The target is a phage portal protein from Bacillales, possibly a single domain of it.

Target sequence: MINVFLSINNREQVLQLPVVPESFGIVSPLNHETFTTISQGEIKLIGLRGLKSISLESYFPVRDYPFLRDRTYRGFEYVRLLDSWIARKIPMRLTITDTPINMPVVVDSFEYGVGKSGDVDYKLALSEFRFIKVKGV

Starting minibinder sequence: MDKLVLLMRGGSYLYLANALKMIIEDLKEDEDVLINEYEVRDPKKAIKKLEKELKKAEKKVDAVERGELEDVKGPIAVAVEIESKDDN

Backbone model:
């Protein structure tokens, strides 16, 4: 069963998304270079991978629905929790069960709004958080 | 020597320690990441160096809590030297 979790401080605080996004995917960019040659047109030089990213789109319900995966909070209470984590300027852990997705992330953007039902629609853009390697002298 | 570097903008020793702990635990569960993505020759040695940096950060957290050290307010970084697989 697919469930989506965000956590901080080594799971000291954990948030489960109450409604699983209908779809999501990892973007794993590659930093190839393209050069135009005089006689052979364009060629590719294979590069290193960039940071993985994922966008999660769903809603935070204000009502009790039978399909909710989490009932700890309502509506904007989820927004307040996420905003408080973002304000700490620390990485989170993204875990999606029944997938290999279990990685440190940072929030690139957090968008939210309210429809006529009062439910809070949101979009959460996340990027991988990792060490970098620096060439020594 | 090449270095593994972690840089954080929300600088405090507590935040550094928590970030280090999170990443170290992932590396210990899958050491091949160090080989395949970072070209590290000896992943266990690199992990031990990172664990030493975690212990240093944890001691600084304790010192800040006791009032013996002023916490960091700006960006904070840790760097460890590693042996690269491609160093001949």
């Amino acid at each position: 069963m697919i469930n989506v979790f965000l956590s901080i401080n080594n799971r000291e605080q954990v948030l489960q998304l109450p409604v699983v996004p209908e779809s999501f995917g990892i973007v794993s960019p590659l930093n190839h270079e393209t050069f135009t040659t005089i006689s052979q047109g364009e060629i590719k030089l294979i590069g290193l991978r960039g940071l993985k990213s994922i966008s999660l789109e769903s809603y935070f319900p204000v009502r009790d629905y039978p399909f909710l995966r989490d009932r700890t909070y309502r509506g904007f209470e989820y927004v307040r929790l996420l905003d408080s984590w973002i304000a700490r300027k620390i990485p989170m852990r993204l875990t999606i069960t029944d997938t290999p997705i279990n990685m440190p992330v940072v929030v690139d953007s957090f968008e939210y709004g309210v429809g006529k039902s009062g439910d809070v629609d949101y979009k959460l853009a996340l990027s991988e958080f990792r060490f970098i390697k620096v060439k020594g002298v | 020597m090449d270095k593994l570097v972690l840089l954080m903008r929300g600088g405090s020793y507590l935040y550094l320690a928590n970030a280090l702990k999170m990443i170290i635990e992932d590396l210990k569960e899958d050491e091949d990441v160090l080989i395949n993505e970072y070209e590290v020759r000896d992943p266990k040695k690199a992990i031990k160096k990172l664990e030493k940096e975690l212990k240093k950060a944890e001691k600084k957290v304790d010192a800040v809590e006791r009032g013996e050290l002023e916490d960091v307010k700006g960006p904070i970084a840790v760097a460890v030297e590693i042996e690269s697989k491609d160093d001949n």

All structures and binding changes described here are computational predictions, not experimental observations.

## Mutant 1

The starting binder, which is the current lead, receives Met1→Ser/Lys21→Ser/Asp87→Gln. Lys21, on the first helix, packs against target Asn10; Met1 grazes target Gly136 and Val137, and Asp87 makes no steady contact. The thing to know about this combination is that it weakens the predicted interaction. No reliable binding pose emerges. Serine may be too short to reach Asn10, but the mutations cannot be judged separately.

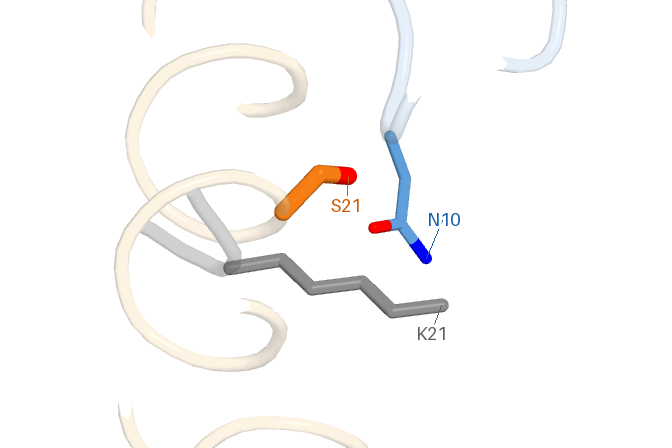
Lys21→Ser beside target Asn10, with the old side chain gray, the new one orange and target residues blue, as in all close-ups. Throughout, dashed lines are the polar contacts of just the one model drawn; a bond that most other predictions lack is treated as absent in the text.

## Mutant 2

Asn18→Trp replaces a first-helix residue that packs against target Asn9 and hydrogen-bonds to it. The mutation makes predicted binding weaker. The model cannot place this mutant with confidence, so whether the larger ring is poorly accommodated in this design remains open.

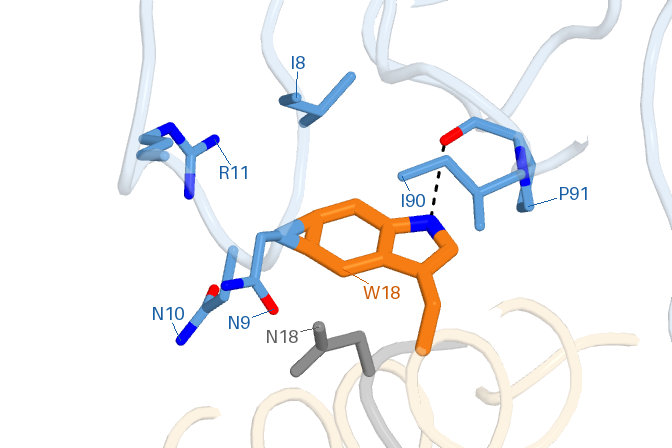
Asn18→Trp with target Asn9, Asn10, Ile90 and Pro91.

## Mutant 3

In Asp2→Glu/Glu25→His/Leu27→Ser, the best-connected original residue is Asp2. From the N-terminal loop it packs against target Lys133 and Lys135, forms a salt bridge with Lys133 and hydrogen-bonds to the Gly136 backbone. On the first helix, Glu25 has no steady partner and Leu27 brushes target Phe131. The combination is likely a setback for binding. Its pose is uncertain; altered reach at position 2 or lost hydrophobic bulk at 27 could each contribute.

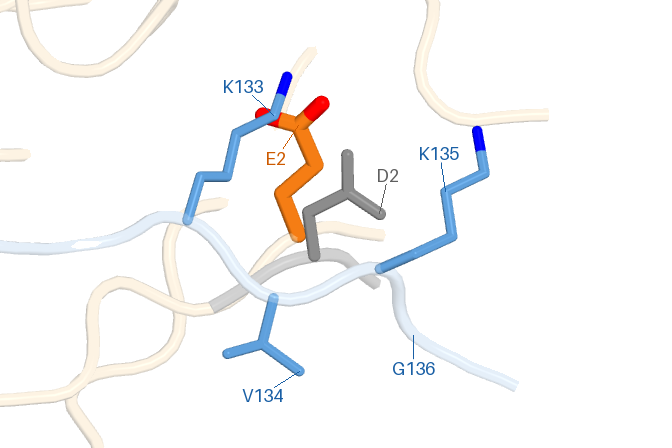
Asp2→Glu, laid onto the earlier pose, with target Lys133 through Gly136.

## Mutant 4

Leu4→Val shortens a first-strand side chain that packs against target Phe131 and Lys133. The predicted affinity of this variant, set against the current lead, comes out about even. Val4 keeps Phe131 but loses Lys133, while binder Leu20 gains packing on Phe131 and binder Glu37 a salt bridge to target Arg130. These changes may offset one another, and the mutation is not carried forward.

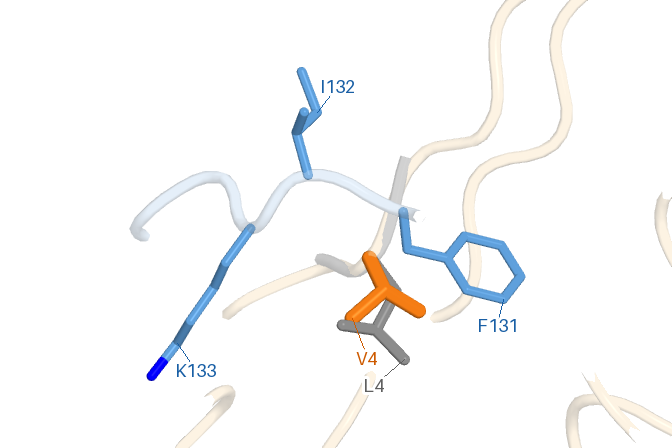
Leu4→Val with target Phe131, Ile132 and Lys133.

## Mutant 5

Lys3→Leu alters a first-strand residue that pairs with target Val134 through a hydrogen bond between backbones. In the model, this mutation seems to hurt binding, and no dependable pose is found. Leucine can make the same backbone bond, so the original contact does not explain the loss.

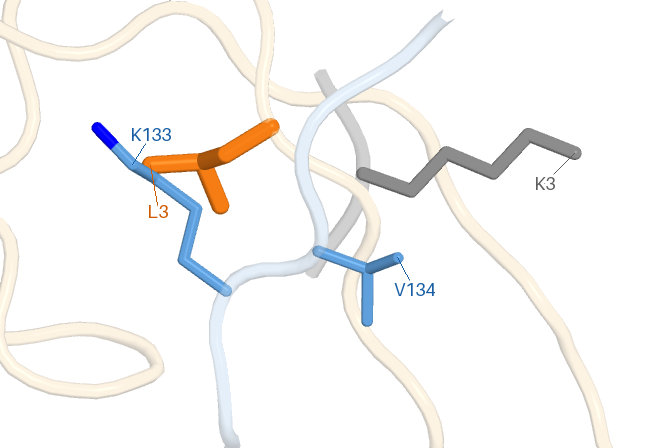
Lys3→Leu, laid onto the earlier pose, with target Lys133 and Val134.

## Mutant 6

Lys3→Tyr puts an aromatic ring at the same position, where the backbone pairs with target Val134. This mutation weakens the predicted interaction, again leaving the binder's placement unresolved. Leucine and tyrosine both remove a positive charge and add hydrophobic surface, which suggests that this position prefers a flexible, charged side chain.

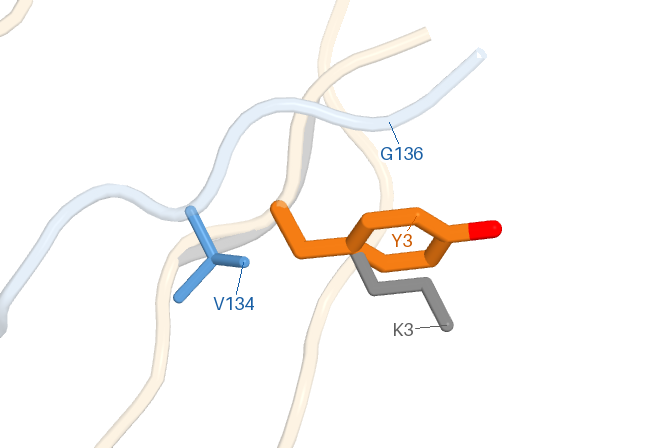
Lys3→Tyr with target Val134 and Gly136.

## Mutant 7

Leu7→Ala/Asn18→Trp/Glu39→Gly changes three separate sites. Leu7, on the first strand, grazes target Phe129; Asn18 packs against and hydrogen-bonds to target Asn9; and loop residue Glu39 forms a salt bridge with target Lys133. The combination makes predicted binding stronger and becomes the current lead.

Ala7 still grazes Phe129, Trp18 packs against Asn9 without the hydrogen bond, and Gly39 only brushes Lys133. These contacts do not explain the gain. Since Asn18→Trp alone was unfavorable, one or both accompanying mutations probably matter.

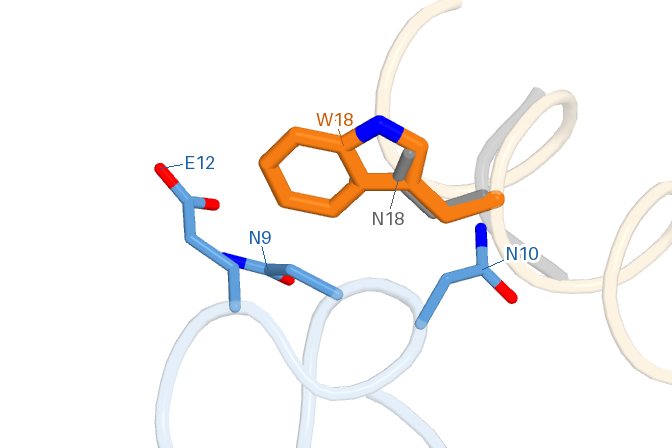
Asn18→Trp with target Asn9, Asn10 and Glu12.

## Mutant 8

Asp2→Asn/Met22→Lys alters two well-connected residues. Asp2 engages target Lys133, Lys135 and Gly136. Met22, on the first helix, packs against target Pro91, Arg93 and Pro104, and its backbone hydrogen-bonds to Arg93. The pair is likely a major setback for binding, and it yields no trustworthy pose. Asparagine lacks the charge for a salt bridge, while lysine would bring a positive charge to the prolines and Arg93. Either could be responsible.

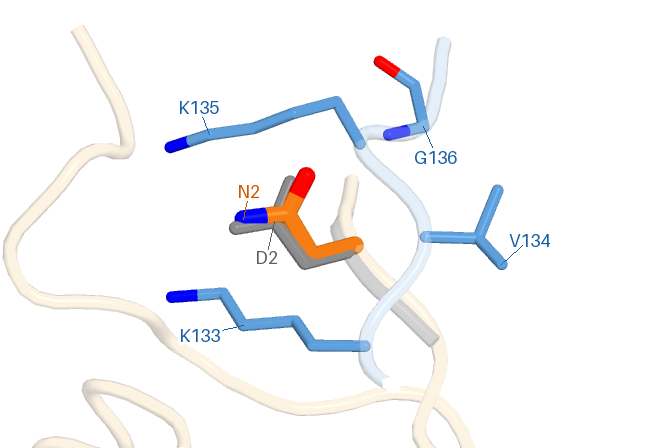
Asp2→Asn, laid onto the earlier pose, with target Lys133 through Gly136.

## Mutant 9

Met8→Lys replaces a first-strand residue in light contact with target Lys89, Pro91 and Phe129. Its computed affinity comes out about level with the current lead, which is retained. Lys8 has no steady partner, and binder Met22 loses its backbone bond to target Arg93. However, binder Leu14 now packs against target Ile90, and binder Tyr15 against Lys89 and Pro91, which may compensate.

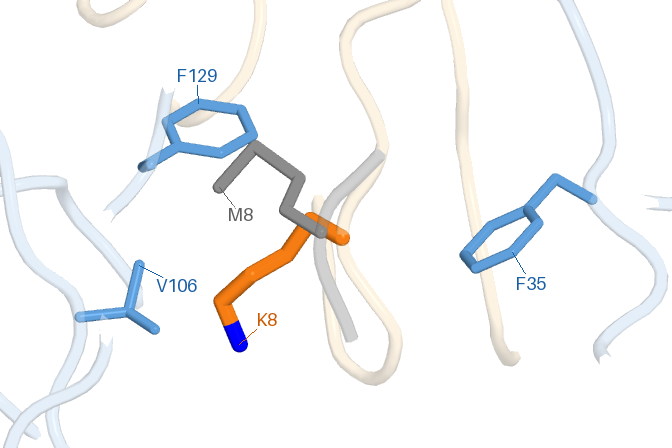
Met8→Lys, with the old binder laid onto the new pose, alongside target Phe35, Val106 and Phe129.

## Mutant 10

Leu20→Val shortens a first-helix residue that only brushes target Phe131. The mutation seems to help predicted binding and is carried forward. Val20 makes no steady target contact, but binder Met8 now packs against target Ile90 and Pro91. The benefit is therefore probably indirect, perhaps a small adjustment in how the helix and strand sit together.

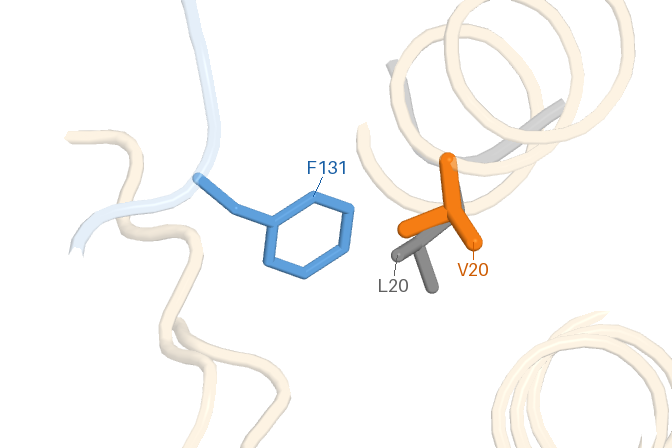
Leu20→Val with target Phe131.

## Mutant 11

Ile23→Leu/Ala46→Val pairs an interface mutation with one away from it. Ile23, on the first helix, packs against target Phe129 and Phe131, whereas Ala46, on the third, has no steady target contact. Together they strengthen the predicted interaction, and the mutant becomes the current lead.

Leu23 keeps both phenylalanines and adds target Pro104 and Arg130, while Val46 stays out of contact. Binder Leu27 gains packing on Phe131 and binder Ile82 on target Lys133, although Met8 loses Pro91 and Met22 loses its backbone bond to Arg93. Leucine branches farther from the backbone than isoleucine and may fill this hydrophobic patch better, but its effect is not separated from that of Val46.

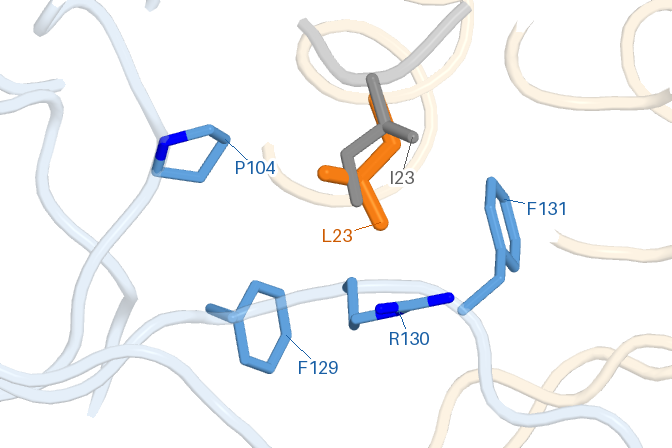
Ile23→Leu with target Pro104, Phe129, Arg130 and Phe131.

## Mutant 12

Asp26→Asn swaps a carboxylate for an amide at a first-helix residue that forms a salt bridge with target Arg93. The mutation makes predicted binding much weaker. Asn26 holds no steady contact, and the binder shifts on the target. Because the two side chains are nearly the same size, the negative charge is probably what anchors this part of the helix.

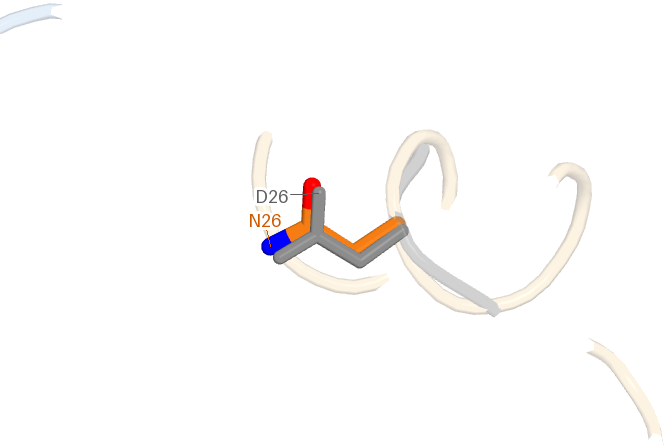
Asp26→Asn, with the old binder laid onto the new pose and no target residue near enough to be drawn.

## Mutant 13

Val20→Leu restores the original residue at a helix position where valine has no steady target contact. The reversion is likely an improvement in binding and is carried forward.

Leu20 now packs against target Phe131. Binder Val5 gains packing on target Ile132, Trp18 a hydrogen bond to target Asn9, and Lys21 packing on target Asn10, while Leu4 loses target Lys133. The opposite exchange was favored earlier, so the preference appears to depend on context: with Leu23 and Val46 present, the longer side chain may be better placed to reach Phe131.

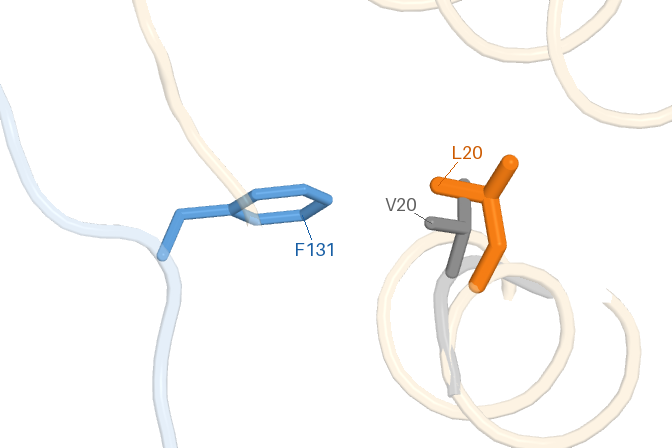
Val20→Leu with target Phe131.

## Mutant 14

Leu23→Gln introduces a polar side chain where leucine packs against target Pro104, Phe129, Arg130 and Phe131. The predicted affinity of this variant falls far behind that of the current lead.

Gln23 hydrogen-bonds to the Phe129 backbone but retains packing only on Phe131. Binder Leu4 regains target Lys133, yet Asp2 loses Lys135, Val5 its packing on Ile132, and Trp18 its hydrogen bond to Asn9. A new hydrogen bond apparently cannot replace nonpolar coverage of this patch.

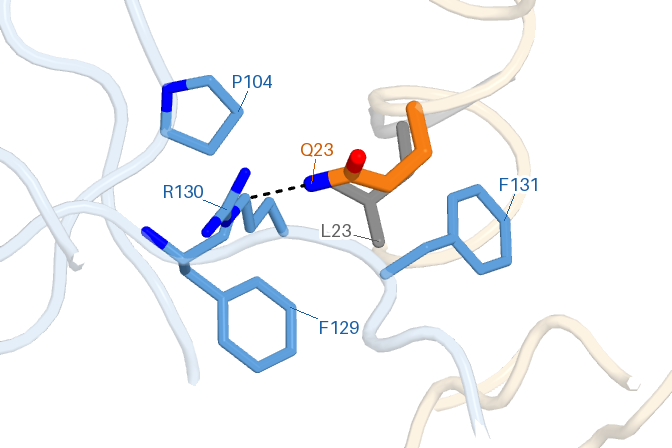
Leu23→Gln with target Pro104, Phe129, Arg130 and Phe131.

## Mutant 15

Trp18→Asn reverts a residue that now packs against target Asn9 and Ile90 and hydrogen-bonds to Asn9. The change seems not to matter for predicted binding, and Trp18 stays. Asn18 keeps both interactions with Asn9, gives up Ile90 and adds a backbone hydrogen bond to target Asn10. The trade appears even, further suggesting that tryptophan was not the main source of the gain in mutant 7.

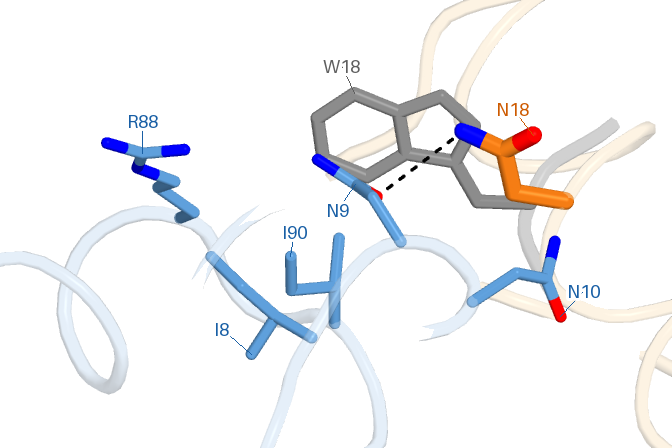
Trp18→Asn with target Asn9, Asn10, Arg88 and Ile90.

## Mutant 16

Val5→Phe enlarges a first-strand residue that pairs with the backbone of target Ile132 and packs against Ile132 and Val134. The mutation weakens the modelled interaction. Phe5 keeps the backbone bond and Val134, but packs against target Ile43 instead of Ile132. The pose shifts, and binder Lys21 loses target Asn10. The ring may be too bulky to sit here without displacing the binder.

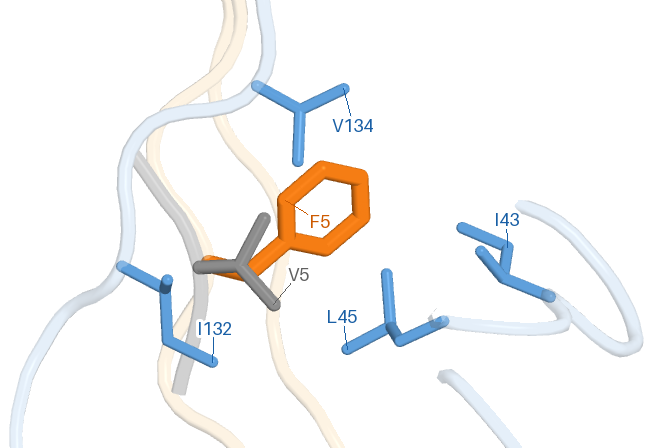
Val5→Phe, with the old binder laid onto the new pose, alongside target Ile43, Leu45, Ile132 and Val134.

## Mutant 17

Asp2→Glu/Leu20→Glu changes the aspartate that engages target Lys133, Lys135 and Gly136, together with the leucine on target Phe131. The pair makes predicted binding weaker.

Glu2 still packs against both lysines but lacks the salt bridge and the hydrogen bond, and Glu20 has no steady contact. Binder Val5 loses packing on target Ile132 and Trp18 its bond to target Asn9, while Leu4 regains Lys133. Glutamate may be too long at position 2 and too polar at 20; their contributions cannot be separated.

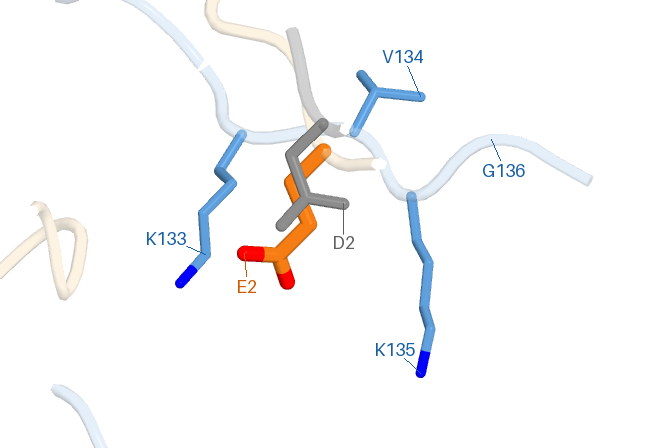
Asp2→Glu with target Lys133 through Gly136.

## Mutant 18

Gly10→Lys/Leu23→Ser/Ile82→Val alters two loops and the first helix. Gly10 grazes target Lys89, Leu23 covers target Pro104 and Phe129 through Phe131, and Ile82 packs against target Lys133. This is likely a severe setback for binding, with no well-defined pose. A small, polar serine at 23 is a plausible cause given the glutamine result, although repulsion between Lys10 and target Lys89, or the shorter Val82, may contribute.

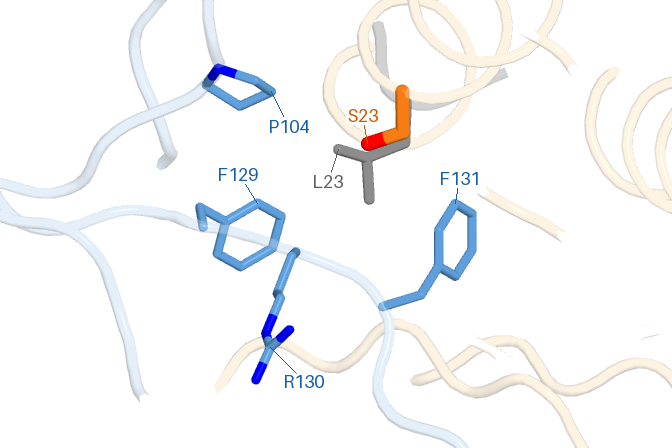
Leu23→Ser with target Pro104, Phe129, Arg130 and Phe131.

## Mutant 19

Leu4→Phe places an aromatic ring at the strand position that packs against target Phe131. Its predicted affinity comes out far behind the current lead, and the model no longer settles on a pose. Since the smaller valine was tolerated in the starting design, phenylalanine probably overfills the space beside Phe131.

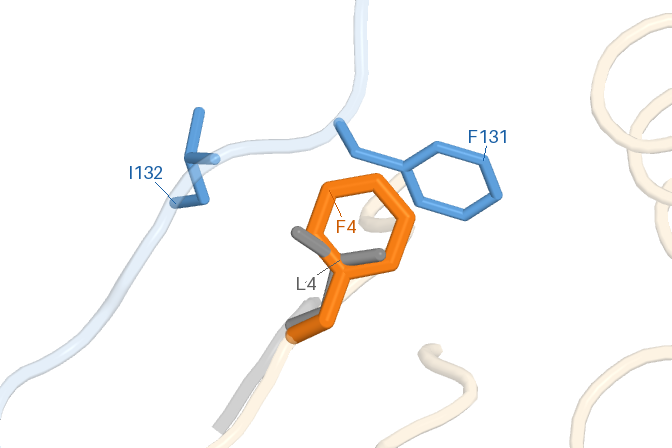
Leu4→Phe, laid onto the earlier pose, with target Phe131 and Ile132.

## Final design and target preferences

The best design is mutant 13, which differs from the start by Leu7→Ala/Asn18→Trp/Ile23→Leu/Glu39→Gly/Ala46→Val. It is predicted to bind far better than the starting binder, with a confidently modelled interface.

Final sequence: MDKLVLAMRGGSYLYLAWALKMLIEDLKEDEDVLINEYGVRDPKKVIKKLEKELKKAEKKVDAVERGELEDVKGPIAVAVEIESKDDN

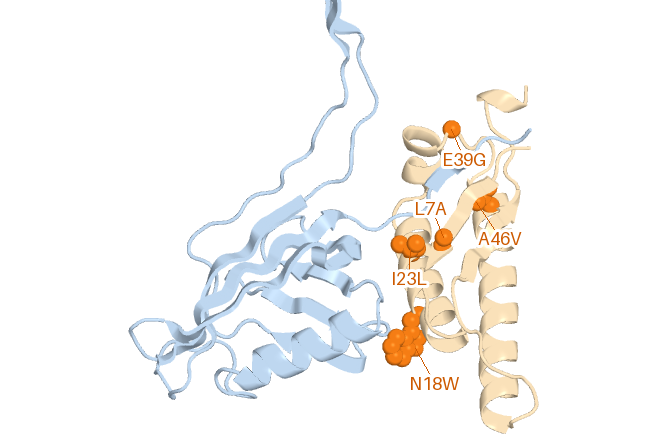
The final complex, with the target pale blue, the binder pale orange and the side chains that differ from the start as orange spheres.

The predictions favor a hydrophobic surface around target Phe131, supplied by binder Leu4, Leu6, Leu20, Leu23, Leu27, Tyr38 and Leu50. Position 23 also covers target Pro104 and Phe129 and appears to need an aliphatic side chain, with leucine in the best design. Beside it, Met22 rests on target Pro91 and Pro104, and Tyr15 on Arg88 and Ile90. Binder positions 3 and 5 pair with the backbone of the target strand at Val134 and Ile132. This strand is best served by lysine at 3, leucine or valine at 4, and valine at 5.

Around these contacts, the predictions favor acidic residues facing the target's basic ones. The clearest case is Asp26 against Arg93. Asp2 against Lys133 is also worth keeping, although it was only changed alongside other residues, and Glu37 bridges to Arg49 and Arg130 in the final model. Not every salt bridge is needed, since the one from Glu39 was lost in an improved design. Position 18, beside target Asn9, accepts tryptophan or asparagine in the final background.

The changes to avoid, on these predictions, are polar residues at 23, loss of the charge at 26, phenylalanine at 4 or 5, and leucine or tyrosine at 3.